# Mutations in an antibody Fv modelled against a Tissierellia eL8/eL30/eS12/Gadd45 domain protein

The surface covered by the starting antibody Fv comprised one face of a helix, the loops on either side, and a stretch near the C-terminus. It belonged to a ribosomal protein eL8/eL30/eS12/Gadd45 domain-containing protein from a Tissierellia bacterium, of which the sequence below may be one domain. Nothing was assayed; all structures and effects on binding were model predictions.

Target sequence: MDKALTLLGFARKAGNIVSGTEALQDALMKKQIHFLYIAHDCSQASLRQLLRQATNIPMTMHYSRDELAQATGMRPRNAYGVTNRKMALAMAQEMEQGGKSVGKNTSL

Starting Fv: VH: EVKLVESGGGLVQPGGSLKLSCATSGFTVNDYWMYWVRQNSEKRLEWVAFIAEGTDVIFYADIVKGRFTISRDNAKNTLYLQMSRLKSEDTAMYYCTRGVELPISPDDEVLVEADWGQGTLVTVSA VL: DIQMTQTTSSLSASLGDRVTISCRASQDVEKELNWYQQKPDGTVKLLIFYANRLQSGVPSRFSGSGSGTDYSLTISNLEQEDIATYFCQQSDMIPDTFGGGTKLEIL

Folding the sequences together gives this model.
Amino acid sequence: MDKALTLLGFARKAGNIVSGTEALQDALMKKQIHFLYIAHDCSQASLRQLLRQATNIPMTMHYSRDELAQATGMRPRNAYGVTNRKMALAMAQEMEQGGKSVGKNTSL
Amino acid sequence: EVKLVESGGGLVQPGGSLKLSCATSGFTVNDYWMYWVRQNSEKRLEWVAFIAEGTDVIFYADIVKGRFTISRDNAKNTLYLQMSRLKSEDTAMYYCTRGVELPISPDDEVLVEADWGQGTLVTVSA
Amino acid sequence: DIQMTQTTSSLSASLGDRVTISCRASQDVEKELNWYQQKPDGTVKLLIFYANRLQSGVPSRFSGSGSGTDYSLTISNLEQEDIATYFCQQSDMIPDTFGGGTKLEIL
């Protein structure tokens, strides 16, 4: 009963998720991503690449690839981007209320 | 010259708290991935936490989640590890390390903990 | 988490010898395998990164090899200052994990 994972499942059903390397890169460049779930069992290279692309986007690394795939019903991926701004705010709030860290890349 | 100097270690009772500092010079702490790594009495090295360059993206080892907090103070060029609810198994030498991107080809690099401090000892005993 | 195994915990050798220290990963680490030297005083230095790349300032008598899950560090012409414990570390998958170390003593 993880509320943040439940919200990710709702975002999937509402068509508000982007995943996959090329699609996610495109959506990040178009500033369509408002919250990012990054699997904590990804490679360092993948994480470094995502952080460079995801400036000023709240994100979490709390979940594994398997947990994220199960919550979305999608193929296992290193990251899932949420395109709905209100859902993204709710996800950040649920993570903080649950004592789970939410990070953000603020590099210039 | 790159320097990392840990301090704040000491003897503490179980359940206690301690704040470690890593004073850095020769580089800007915010520009690099920074880590805490510890070595226990059996000489095993374990990573503890990292904070990614220029970000608040943080990851903790499971055994310290909820008890330890990594942070940095860019104005002081210093990395911190706030430890609470300490246990005997937290007894270790704590190292501060800097992650450096080292080239492996003209277009590619790897992230490696290339610079280590000398460590600060934390002893948790009754 | 990727487990790193150094089966040999302690190794004795003579000055001038050539020694090889082994490291095995629980899965392919894509050559993102690093070697560290810890001196008796606790000082840690990077020797080798990316399986076989020599870090700046490290003597050429140190070399690394391997791929996939099996890696090794070779020290040629052992010198007194090589008395240390040697650790492998994978840096392919988060979190980075270390082997248990191999202590080298010189007879």

H: and L: mark the binder's heavy and light chains, and unprefixed residues belong to the target. Numbering is sequential along each chain. Each design was made from, and compared with, the best design so far, termed the parent.

Initially, H:Trp33 of CDR-H1 lay against helix residues Leu47, Arg48 and Leu51. CDR-H2 reached from His40 across Met59 and Met61 to the C-terminal stretch. CDR-H3 faced Arg48 and Arg52, while CDR-L3 met Cys42, Ser43 and Gln44.

## Design 1: L:p.Asp96Ala

With L:p.Asp96Ala, predicted binding went up markedly. In CDR-L3, the aspartate had hydrogen-bonded to Gln44, whereas alanine made no persistent target contact. However, the L:Ser91 backbone now bonded to Gln44, H:Lys65 bonded to the His62 backbone, and L:Ile94 reached His40. Burying a carboxylate costs hydration, so its removal may have let the Fv settle more favorably. This design became the parent.

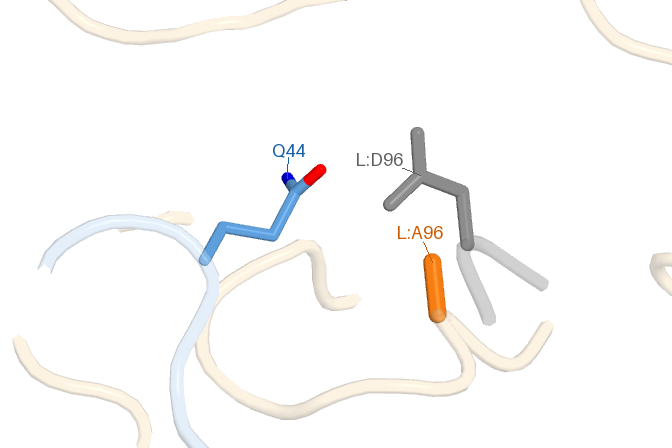
L:p.Asp96Ala beside Gln44, with the old side chain in gray, the new one in orange and the target in blue. Each close-up shows one of several predicted models, with close polar atoms joined by dashes; the text counts only contacts that most of the models share.

## Design 2: H:p.Asp56Glu/H:p.Leu111Ile/L:p.Pro95Leu

As a result of these three mutations, predicted affinity decreased sharply. No reliable binding geometry emerged. In the parent, H:Asp56 of CDR-H2 had touched Gly103 and formed a backbone-to-backbone hydrogen bond with Lys104. H:Leu111 of CDR-H3 had rested on Arg48, and L:Pro95 of CDR-L3 had grazed His40. Losing the rigid proline could have loosened CDR-L3, but the individual effects were inseparable.

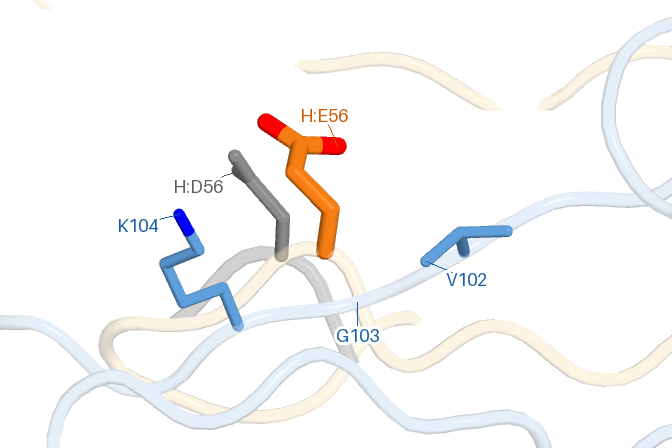
H:p.Asp56Glu near Val102, Gly103 and Lys104.

## Design 3: H:p.Phe50Trp/H:p.Ile58Val/L:p.Ser91Asp

According to the structural model, this combination greatly decreased binding. The Fv could not be placed with confidence. Within CDR-H2, H:Phe50 had packed against Leu47 and Met61, while H:Ile58 had only brushed Met61 and Ser101. The L:Ser91 backbone in CDR-L3 had bonded to Gln44. Tryptophan may have crowded the hydrophobic patch, or aspartate may have restored an unwelcome charge near Gln44.

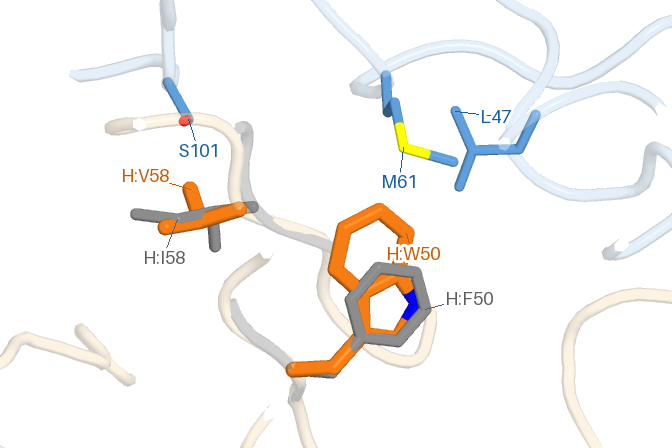
H:p.Phe50Trp and H:p.Ile58Val overlaid on the parent's pose, with Leu47, Met61 and Ser101.

## Design 4: L:p.Ile94Thr

Computed against the parent, L:p.Ile94Thr was negative for binding. This CDR-L3 isoleucine had packed against His40, Cys42, Ser43, Gln44 and Leu47. Threonine kept the backbone bond to Cys42 and added a side-chain bond to that residue's backbone, but retained packing only with His40. The new hydrogen bond apparently did not repay the lost nonpolar contact, and the mutation was dropped.

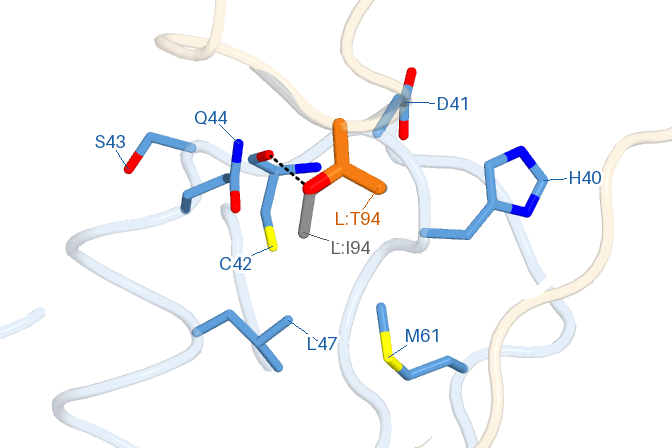
L:p.Ile94Thr among His40, Cys42, Ser43, Gln44 and Leu47.

## Design 5: H:p.Phe59Tyr

All told, the H:p.Phe59Tyr variant was predicted to bind more strongly. Both rings packed against His40 from CDR-H2, and the salt bridge between H:Glu101 and Arg52 disappeared. These contacts did not explain the gain, although a more polar ring might suit a neighboring histidine. The variant, still carrying L:Ala96, became the parent.

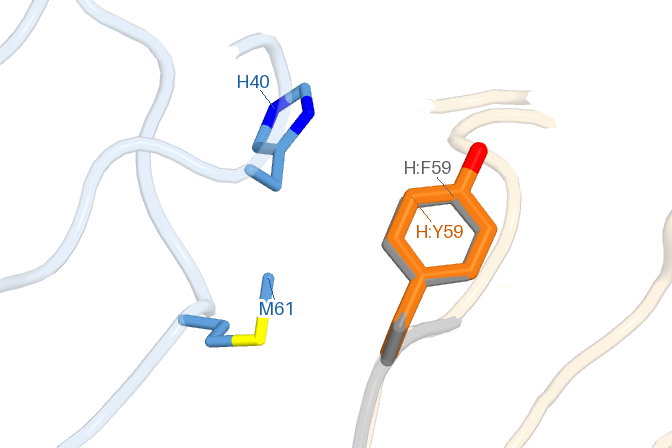
H:p.Phe59Tyr beside His40 and Met61.

## Design 6: H:p.Val57Gln/H:p.Leu111Tyr/L:p.Ile94Thr

Carrying these mutations, the binder was expected to attach far less firmly. Its position on the target became uncertain. H:Val57 of CDR-H2 had nestled among Leu51, Met59, Met61 and Gly103, a largely nonpolar site that probably suited glutamine poorly. Tyrosine added bulk where H:Leu111 had met Arg48, and threonine shortened the side chain that had spanned His40 to Leu47. Only the threonine had been tested alone, with a milder predicted loss.

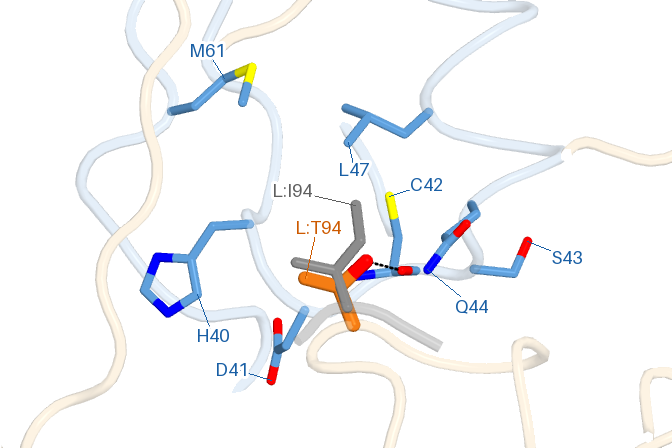
L:p.Ile94Thr with His40, Cys42, Gln44 and Leu47.

## Design 7: L:p.Ile94Thr

When L:p.Ile94Thr was made alone in the H:Tyr59 parent, predicted binding went down. Threonine again kept the His40 contact and the backbone pairing, and traded the remaining packing for a hydrogen bond to the Cys42 backbone. The salt bridge from H:Glu101 to Arg52 returned but did not compensate. Agreement across both backgrounds supported a preference for isoleucine's larger hydrophobic surface.

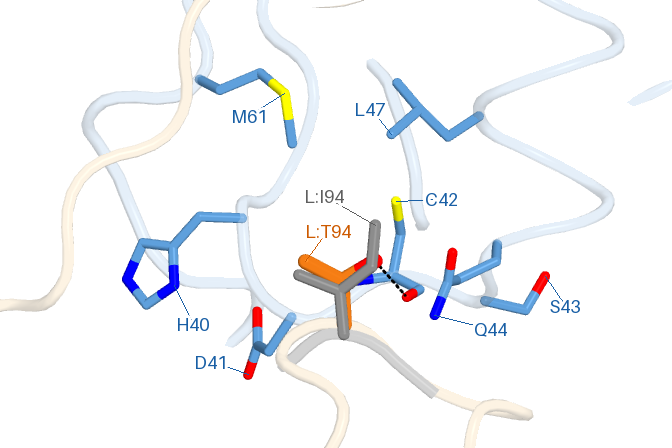
L:p.Ile94Thr facing His40, Cys42, Ser43, Gln44 and Leu47.

## Design 8: H:p.Val110Thr

As a result of H:p.Val110Thr, computed affinity fell steeply. The model found no dependable arrangement of the complex. This CDR-H3 valine had made only glancing contact with Arg48, too little to explain the loss. Threonine has nearly the same shape but replaces a methyl group with a hydroxyl, so valine's hydrophobicity may have supported the loop's conformation.

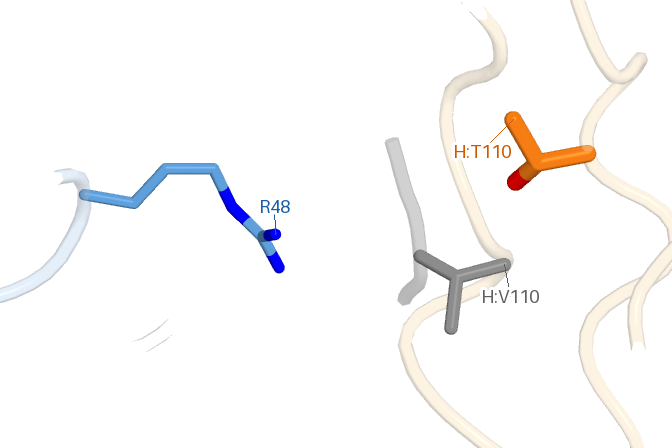
H:p.Val110Thr superimposed on the parent's pose, near Arg48.

## Design 9: H:p.Tyr59Trp/H:p.Ile104Val/H:p.Glu109Asp

According to the structural model, these mutations together increased binding. Where tyrosine had simply packed against His40, H:Trp59 hydrogen-bonded to its side chain and backbone and also packed against Met61. In CDR-H3, H:Asp109 preserved the backbone bond to Arg48, and neither H:Ile104 nor H:Val104 contacted the target consistently. Elsewhere, the backbone of framework residue H:Tyr60 bonded to His40 and H:Glu101 packed against Arg48, while L:Ile94 lost contact with His40.

The indole, with its broad ring and hydrogen-bond donor, offered a plausible explanation, but no variant isolated it. All three mutations were carried into the new parent.

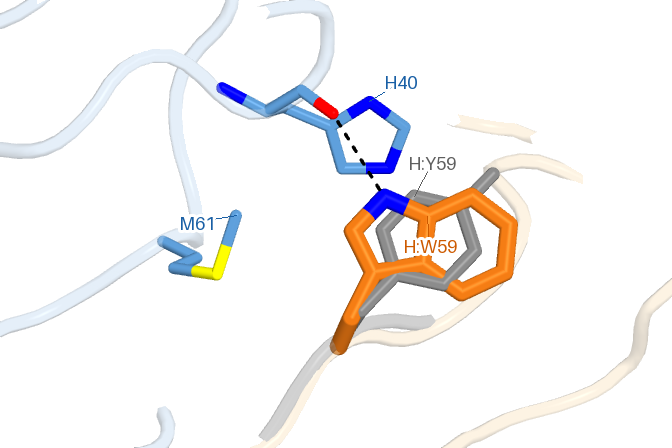
H:p.Tyr59Trp beside His40 and Met61.

## Design 10: L:p.Ile94His

Computed against the parent, L:p.Ile94His was strongly negative for binding. Histidine kept the backbone bond to Cys42 and the packing with Gln44 and Leu47, but no longer packed against Cys42 or Ser43. H:Phe50 also lost Leu47, and H:Trp59 lost its hydrogen bonds to His40. The flat, polar ring seemed to fit poorly and to disturb the adjacent heavy-chain contacts.

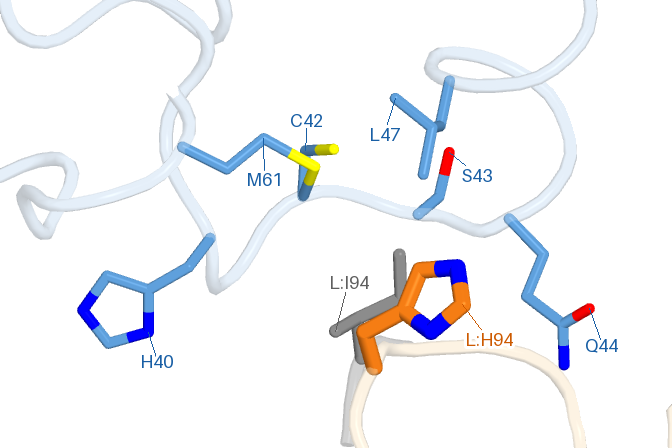
L:p.Ile94His among His40, Cys42, Ser43, Gln44 and Leu47.

## Design 11: H:p.Asp56Tyr/H:p.Val57Arg/H:p.Asp109Met

All told, this variant was predicted to bind much more weakly. It yielded no trustworthy complex. H:Asp56 and H:Asp109 had bonded through their backbones to Lys104 and Arg48, and H:Val57 had packed among Leu51, Met59, Met61, Gly103 and Lys104. Arginine probably suited that nonpolar site badly, and removing both acids may also have reduced attraction to this basic surface.

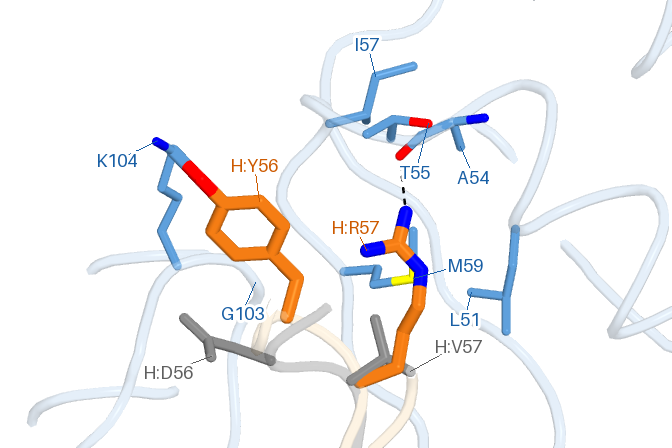
H:p.Val57Arg and H:p.Asp56Tyr near Leu51, Met59, Gly103 and Lys104.

## Design 12: H:p.Asp56Asn/H:p.Trp59Phe/L:p.Val29Ile

With these mutations, the binder was expected to hold the target much less firmly. No pose was well supported. Phenylalanine lacked the hydrogen-bond donor of H:Trp59, which had engaged His40, and asparagine neutralized H:Asp56 beside Lys104. L:Val29 in CDR-L1 had made no lasting target contact. Because earlier designs had tolerated H:Phe59, that reversion alone seemed an incomplete explanation.

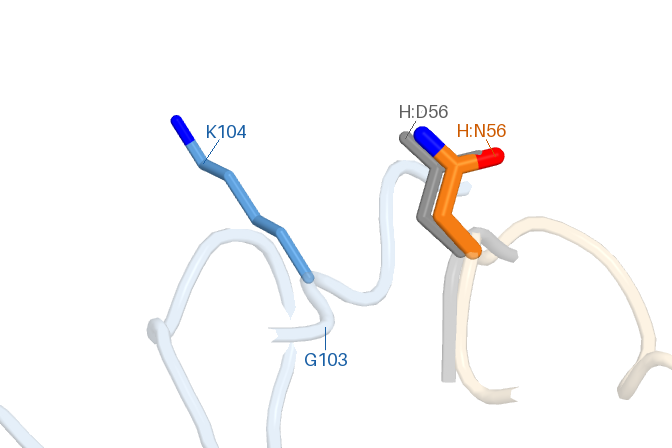
H:p.Asp56Asn beside Gly103 and Lys104.

## Design 13: H:p.Asp56Asn/H:p.Val110Ala/H:p.Leu111Tyr

Predicted binding went down drastically with this combination. The placement of the Fv was again unresolved. Besides neutralizing the backbone partner of Lys104, the mutations shrank H:Val110, at the margin of Arg48, and enlarged H:Leu111, which had leaned on it. Design 8 suggested that changing H:Val110 might have sufficed, although alanine was never tested there alone.

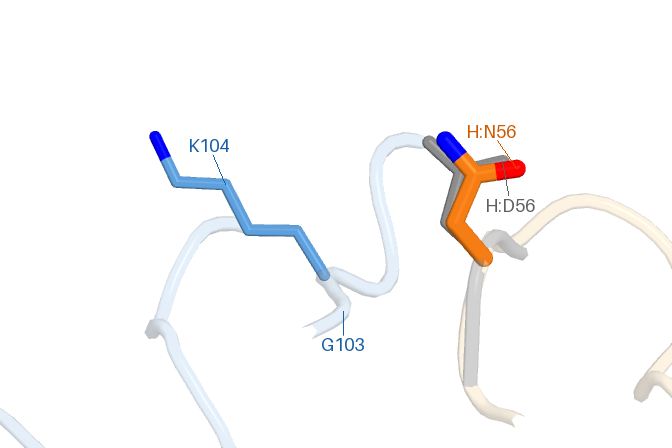
H:p.Asp56Asn overlaid on the parent's pose, with Gly103 and Lys104.

## Design 14: H:p.Asp56Pro/H:p.Asp109Glu/L:p.Ser91Gln

As a result of these mutations, modelled affinity decreased substantially. H:Pro56, which lacks a backbone NH, lost the bond to Lys104 and only skimmed that residue and Gly103. L:Gln91 likewise lost the backbone bond to Gln44, whereas H:Glu109 kept the one to Arg48. H:Val57 lost contact with Gly103, and H:Tyr60 gained contact with Ser101. The broken backbone bonds were the likeliest causes, but their contributions could not be separated.

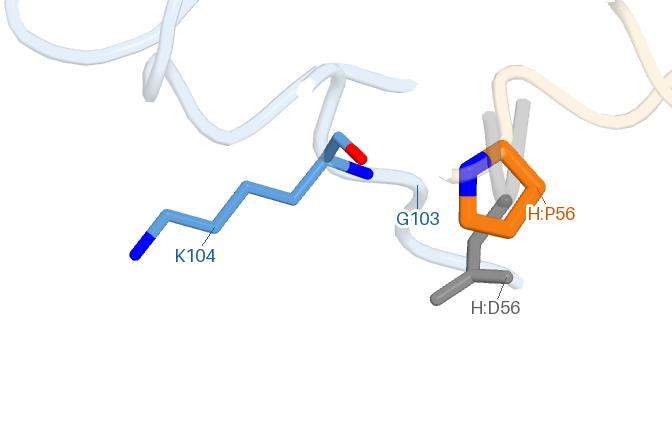
H:p.Asp56Pro beside Gly103 and Lys104.

## The final design and the target's preferences

Design 9 was the best overall, with a confidently modelled interface and much stronger predicted binding than the starting Fv. Relative to the start, it carried H:p.Phe59Trp/H:p.Ile104Val/H:p.Glu109Asp/L:p.Asp96Ala.

Final Fv: VH: EVKLVESGGGLVQPGGSLKLSCATSGFTVNDYWMYWVRQNSEKRLEWVAFIAEGTDVIWYADIVKGRFTISRDNAKNTLYLQMSRLKSEDTAMYYCTRGVELPVSPDDDVLVEADWGQGTLVTVSA VL: DIQMTQTTSSLSASLGDRVTISCRASQDVEKELNWYQQKPDGTVKLLIFYANRLQSGVPSRFSGSGSGTDYSLTISNLEQEDIATYFCQQSDMIPATFGGGTKLEIL

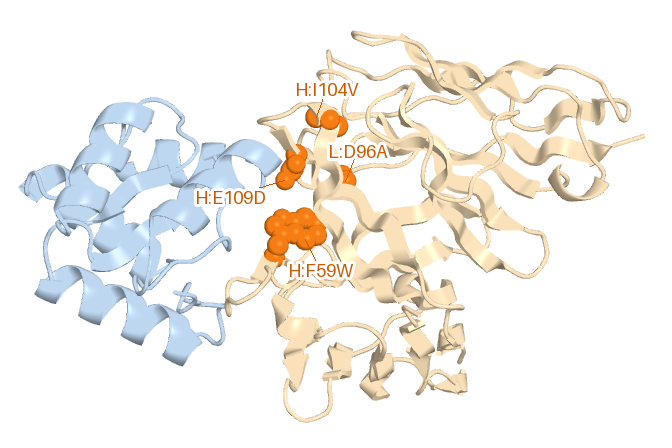
The final complex, with the target in pale blue, the binder in pale orange and side chains that differ from the start as orange spheres.

The predictions favored hydrophobic coverage of Leu47, Leu51, Met59 and Met61, supplied by H:Trp33, H:Phe50, H:Val57 and L:Ile94. At His40, they favored an aromatic residue able to donate a hydrogen bond: H:Tyr59 surpassed phenylalanine, and H:Trp59 did better still as part of a combination. Near Gln44, small, neutral L:Ala96 was preferred to aspartate.

Backbone hydrogen bonds secured the surrounding surface, from H:Asp56 to Lys104, H:Asp109 to Arg48, L:Ser91 and L:Asp92 to Gln44, and L:Ile94 to Cys42. Arg48 also received a salt bridge from H:Glu101 and packing from H:Leu111, whereas the bridge to Arg52 appeared dispensable.

The clearest changes to avoid were polar replacements for L:Ile94 and threonine in place of H:Val110. The predictions also favored leaving H:Phe50, H:Asp56, H:Val57, H:Leu111 and L:Ser91 intact, although that evidence came only from combined mutations.